Mutating a minibinder against a GntR-type helix-turn-helix protein

The target is an HTH GntR-type domain-containing protein from a Deltaproteobacteria bacterium: MERISLSEWVYFRLKKAIEGGAIKPGTRLMEVHLARKLGVSRTPVREALLRLVSEGCVKWVPFRGFYVRGEKDGGPLGPQGPARRSP

The starting design is a 94-residue minibinder: SDEAELERLIAQLSAESRRAVREFISRVFRAEGEGGDSEEARDEIADLRGDFRTWIRREAPPQDQRLLRRIARLFARMRGLSPGQRRRLLELLQ

A model of the two together, with the target as the first chain:
Amino acid sequence: MERISLSEWVYFRLKKAIEGGAIKPGTRLMEVHLARKLGVSRTPVREALLRLVSEGCVKWVPFRGFYVRGEKDGGPLGPQGPARRSP
Amino acid sequence: SDEAELERLIAQLSAESRRAVREFISRVFRAEGEGGDSEEARDEIADLRGDFRTWIRREAPPQDQRLLRRIARLFARMRGLSPGQRRRLLELLQ
């Protein structure tokens, strides 16, 4: 079996969870929490998150965090869904 | 002192970088105020520090990158700032 990097392993796990609906649009992805849950350091997690950002699956808002993006309209990056929030 | 060194480094930043540092630091202070010493607050602060390092590498003006890395290291050591010290730091970043 070919060896993959830790960041690739994290990337595939996150992408699968997002595409499969286990992680919902609008969910904030905290790198420290994910690193703990997956048993890896924060570096491969951030690398995976930034790759997902480049692919449009995740939005990075500097100093606010990473968020799962809705491909259509949902999530914190598009039009607000059923709005119950103030800014 | 770390505070005096931080002030000297901030004085050398472009306006763009000063604004980014202000945003980063204000977010850290907010997380500390809302969460105290909780694990959740520590996690958020760690994520903010990672964001700042990523921003420095990918988006910061190249001429500021060395200064911004030094600022990040100094700020990471500056724990337990008083409310007055926090206000003063944010004022320096205007």

The site on the target spans helices (E31, V32, R36, R42, R46, L50), strands (W60, V61, R64, F66) and loops (R28, P62, F63), and the binder meets it with helices 2 and 3. All structures and outcomes here are computer predictions, not measurements. Mutations are always in the binder, and each mutant is built on and compared with the best design so far.

1. Problem: What do A46S and D47P do in helix 3? A46's backbone hydrogen-bonds to target R42, while D47 touches target M30 and V32 and hydrogen-bonds with target E31, V32 and R46. Solution: Predicted binding is sharply reduced, and the model cannot place the binder reliably. Proline may distort the helix, though its effect cannot be separated from the serine's.

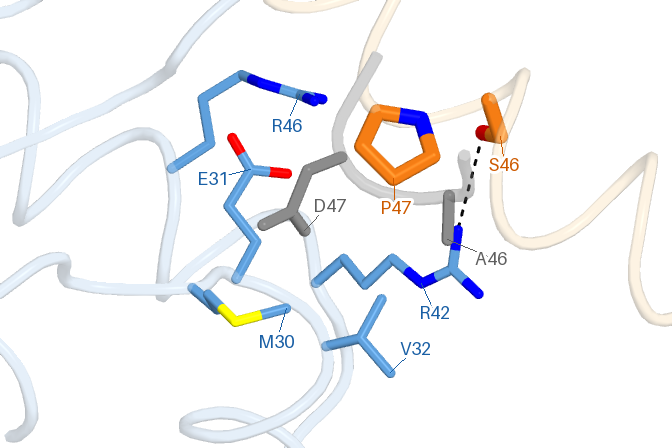
D47P and A46S near target M30, E31, V32, R42 and R46, with old side chains in gray, new ones in orange and target residues in blue. In every panel, a dashed line is a polar contact in that particular model; the description keeps to bonds found in a majority of the models.

2. Problem: What about E23D with E39Y? In helix 2, E23 rests against target F63 and forms a salt bridge with target R64; in helix 3, E39 pairs with target R36. Solution: The pair is predicted to impair binding severely, leaving no dependable pose. Aspartate has less reach and tyrosine has no charge, so either salt bridge could suffer.

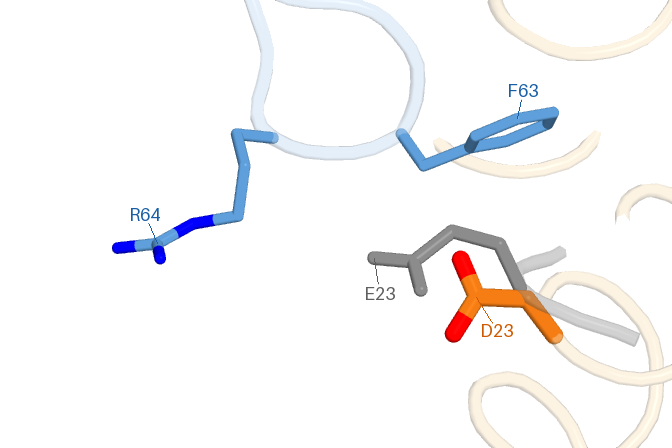
E23D beside target F63 and R64.

3. Problem: How does E59R fare? E59, in helix 3, only grazes target W60 and P62. Solution: Predicted binding is improved, and the mutation is kept. R59 lies against target W60, plausibly because arginine's long chain and flat, positive tip suit an aromatic ring.

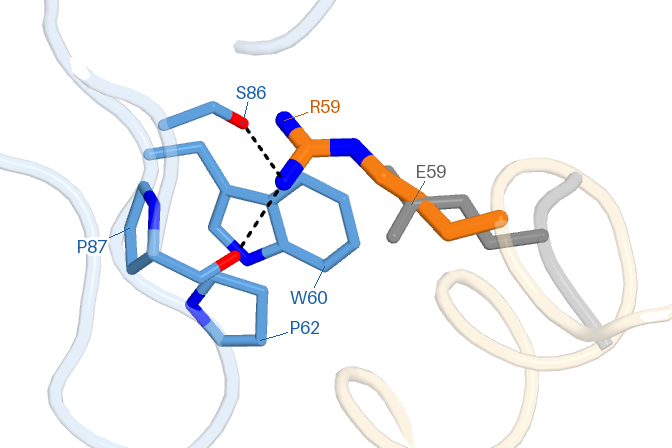
E59R with target W60, P62, S86 and P87.

4. Problem: What follows from D51S? D51, in the middle of helix 3, forms a salt bridge with target R46, hydrogen-bonds to target W60 and the backbone of target F63, and touches both aromatic residues. Solution: Predicted binding is greatly reduced, with no trustworthy pose. Serine probably cannot replace a carboxylate that ties these partners together.

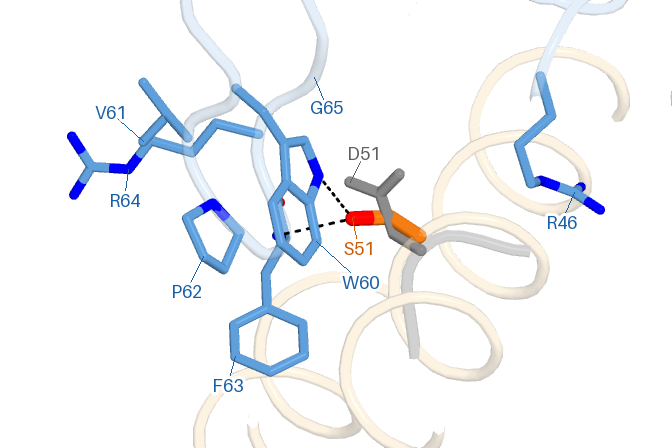
D51S among target R46, W60, P62, F63 and R64.

5. Problem: What happens with A20G and D51E? A20, in helix 2, brushes target F63, and D51 links target R46, W60 and F63. Solution: The mutant is predicted to bind far more weakly, and its placement is uncertain. Glutamate keeps the charge but may be too long for the hydrogen bonds; glycine could also loosen helix 2.

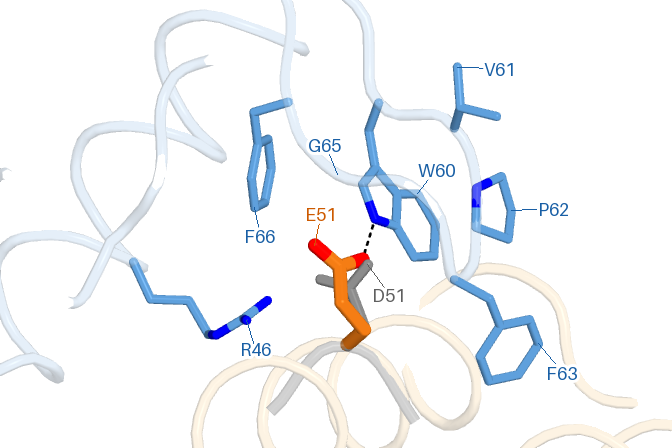
D51E among target R46, W60, F63 and F66.

6. Problem: What comes of I25L with F52L? I25, in helix 2, has no lasting contact with the target, while F52, in helix 3, touches target F63. Solution: Together they are predicted to improve binding, and both are carried forward. L52 still meets target F63 and L25 stays off the interface, so the contacts do not explain the gain.

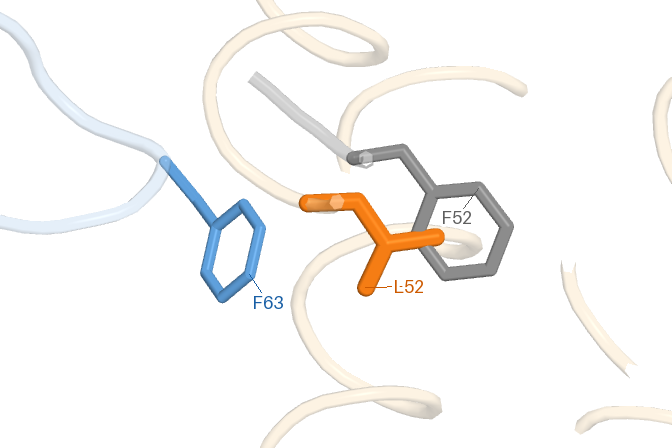
F52L next to target F63.

7. Problem: How does A20L fare? The small A20 sits at the very edge of target F63. Solution: Predicted binding is reduced. L20 does settle against that ring, but binder W55 loses it, and binder D47 loses its backbone hydrogen bond to target R46. The extra bulk may nudge helix 3 out of position.

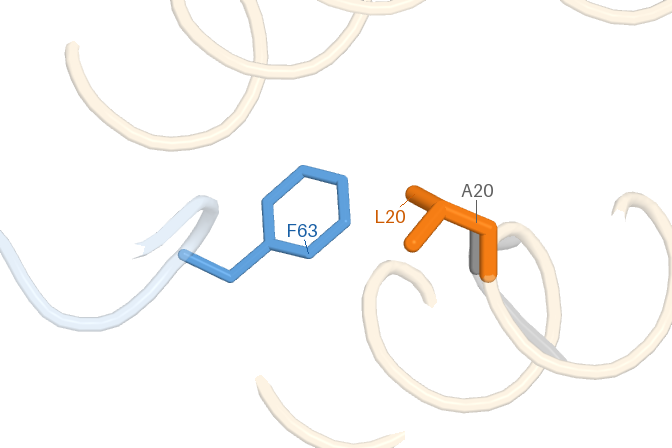
A20L next to target F63.

8. Problem: What do L48G and R59N do? Both are in helix 3, where L48 leans on target F63 and R59 on target W60. Solution: Predicted binding is heavily reduced, and no reliable complex emerges. Both mutations shorten a side chain that covered an aromatic ring, and glycine may weaken the helix too.

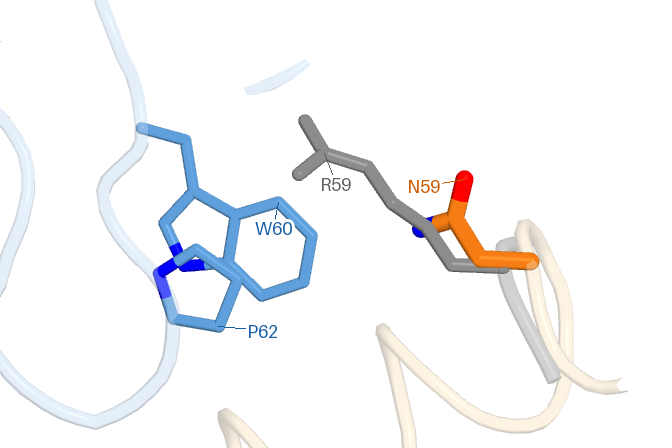
R59N near target W60 and P62, with the mutant overlaid on the earlier design's pose.

9. Problem: What about E40D with D51V? E40, in helix 3, makes no consistent target contact, while D51 holds target R46, W60 and F63. Solution: This combination is predicted to impair binding badly, with no clear pose. Valine's side chain can form neither salt bridges nor hydrogen bonds, making it the likelier cause.

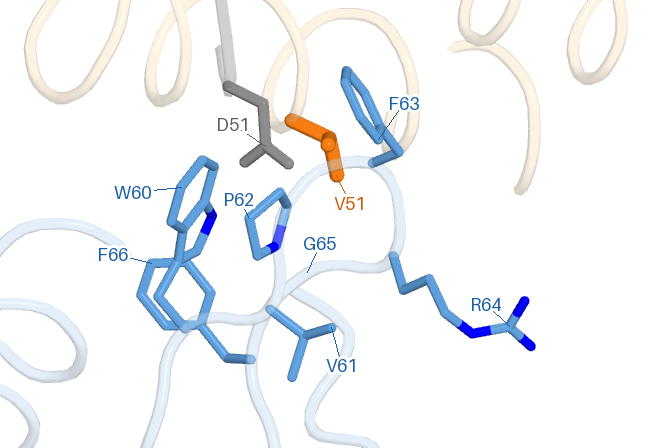
D51V among target W60, P62, F63 and F66.

10. Problem: What does T54V do? T54, in helix 3, hydrogen-bonds to target R46 and touches target L50 and W60. Solution: Predicted binding is essentially unchanged, and T54 stays. Valine, similar in shape, touches all of these partners, suggesting the hydroxyl is dispensable. Elsewhere, the binder gains contacts with target H33 and F63, but loses the salt bridge to target R64 and backbone hydrogen bonds to target R46.

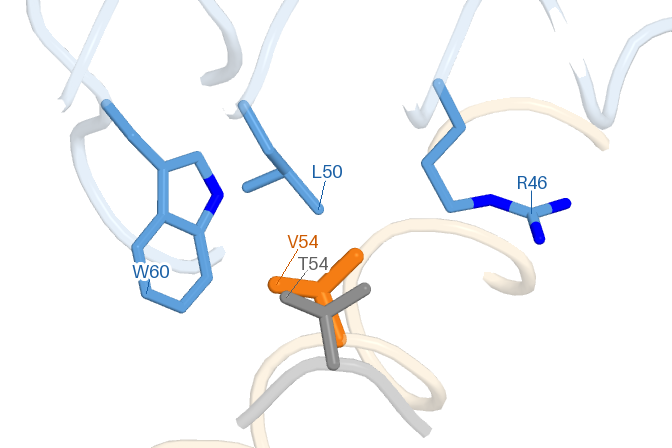
T54V with target R46, L50 and W60.

11. Problem: What follows from L48I and D51G? L48 sits against target F63, and D51 bonds with target R46, W60 and F63. Solution: Predicted binding is much reduced. The binder shifts, and neither new residue keeps a stable hold on the target. Binder E23 loses its salt bridge to target R64, and binder R27 approaches the like-charged target R28. Losing the aspartate probably frees the pose, though isoleucine may contribute.

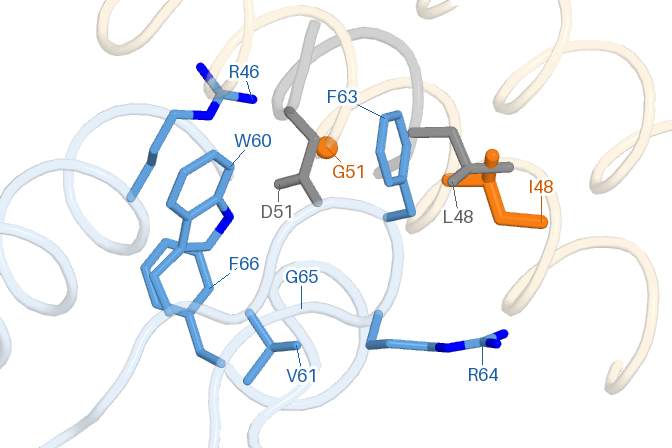
D51G and L48I near target R46, W60, F63 and R64.

12. Problem: How does G35E fare? G35, in helix 2, has no regular partner on the target. Solution: Predicted binding is about the same, and the mutation is not kept. E35 finds no lasting partner either, which likely explains why the added charge matters little.

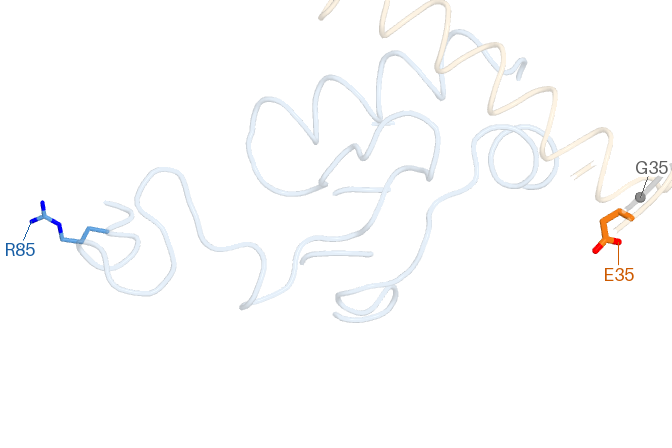
G35E with target R85.

13. Problem: What happens with A46E and D47T? A46 now just skims target R42. D47 touches target V32 and hydrogen-bonds through its backbone to target R46, but lies near the negative target E31. Solution: Predicted binding is improved, and both mutations join the best design so far. E46 forms a salt bridge with target R42. T47 rests against target E31, hydrogen-bonds to target R42 and keeps the backbone bond, although binder W55 loses target F63. The new charge pair and the relief of repulsion may both help.

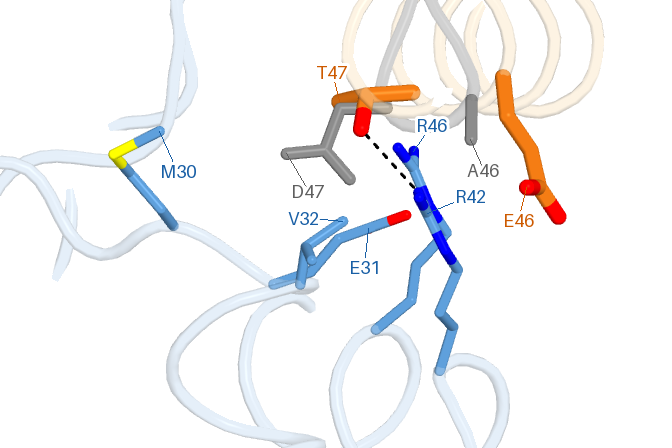
D47T and A46E near target M30, E31, V32, R42 and R46.

14. Problem: What comes of T54D with W55F? T54 hydrogen-bonds to target R46 and touches target L50 and W60, while its neighbor W55 lies against target P62. Solution: Predicted binding is effectively unchanged, so neither is kept. D54 forms a salt bridge with target R46 and retains the packing, but F55 makes only glancing contacts. Binder T47 loses its backbone bond to target R46, and binder R53 nears that same positive residue. Gains and losses may cancel.

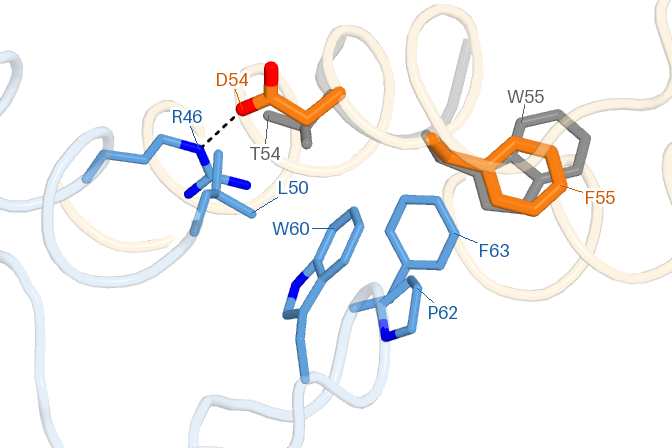
T54D and W55F near target R46, L50, W60, P62 and F63.

15. Problem: What do D43P and T47I do? D43, in helix 3, touches target V32 and forms salt bridges with target R36 and R42; T47 meets target E31, R42 and R46. Solution: They are predicted to impair binding drastically, and the pose becomes unreliable. Proline removes the charge and may bend the helix, while isoleucine lacks threonine's hydroxyl.

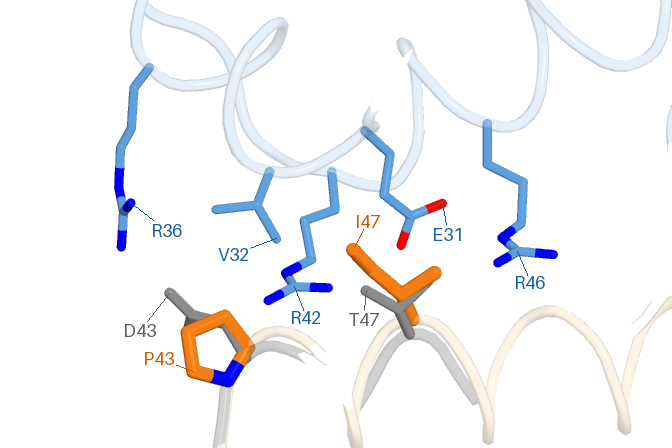
T47I and D43P near target E31, V32, R36, R42 and R46, with the mutant overlaid on the earlier design's pose.

16. Problem: What about D43N with T47K? D43 pairs with target R36 and R42, and T47 hydrogen-bonds to target R42 and R46. Solution: Predicted binding is reduced by a wide margin. N43 still touches target V32 but has no salt bridges, and K47 loses threonine's contacts and sits near the positive target R28. Removing an acid and adding a base both seem ill suited to this arginine-rich patch.

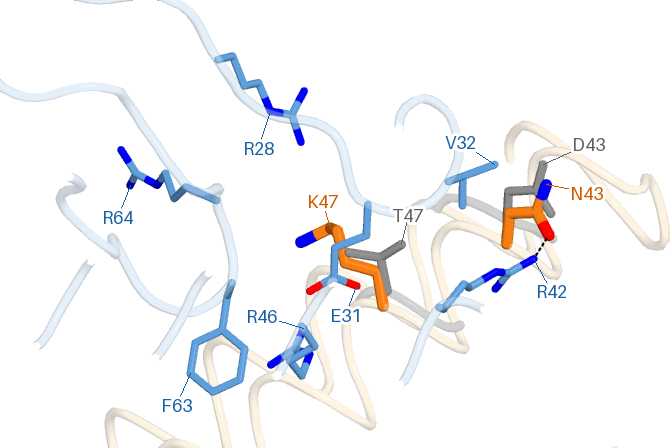
T47K and D43N near target R28, E31, V32, R42 and R46.

17. Problem: What follows from E44W and D51Q? E44, in helix 3, forms a salt bridge with target R28, and D51 joins target R46, W60 and F63. Solution: Predicted binding is strongly reduced, with no convincing pose. Each mutation strips an acid from a target arginine, and either could be responsible.

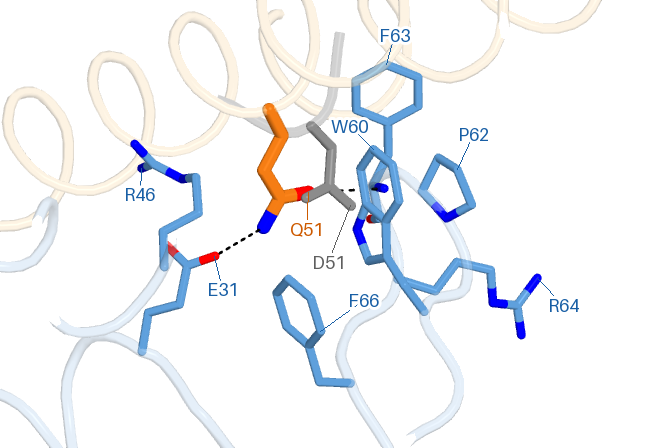
D51Q among target E31, R46, W60, F63 and R64.

The best design overall is mutant 13, which carries I25L, A46E, D47T, F52L and E59R. It is predicted to bind far better than the starting design, with a confidently modelled interface: SDEAELERLIAQLSAESRRAVREFLSRVFRAEGEGGDSEEARDEIETLRGDLRTWIRRRAPPQDQRLLRRIARLFARMRGLSPGQRRRLLELLQ

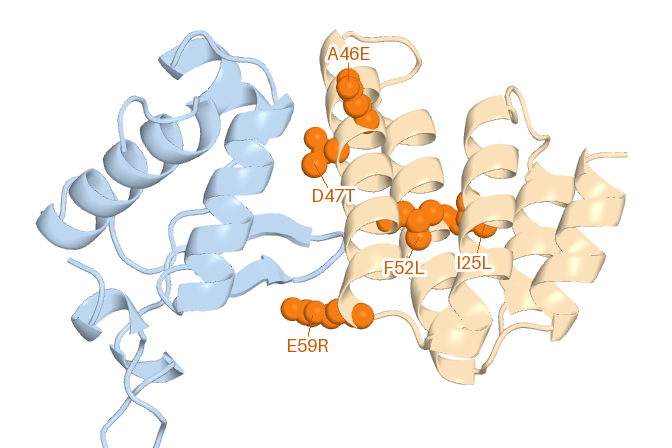
The final complex, with the target in pale blue, the binder in pale orange and side chains that differ from the start as orange spheres.

So what does this target want? The predictions favor acids facing its arginines: binder E23, E39, D43, E44 and E46 pair with target R64, R36, R42 and R28. Aspartate at binder position 51 appears central, linking target R46, W60 and F63. Every mutant that replaces it has much weaker predicted binding, although only D51S tests it alone. At binder position 47, beside target E31, neutral threonine is favored in combination with E46.

The predictions also favor covering the target's aromatic rings, with binder F24, L48, L52 and the long side chains of E23 and R27 around target F63, and binder R59 against target W60. Binder position 54 tolerates threonine, valine or, alongside W55F, aspartate, all touching target L50 and W60. The models argue against leucine's bulk at binder position 20. Less certainly, since these changes come in pairs, they argue against proline or glycine along the binding face of helix 3, lysine at 47, and giving up the acids that meet the target's arginines.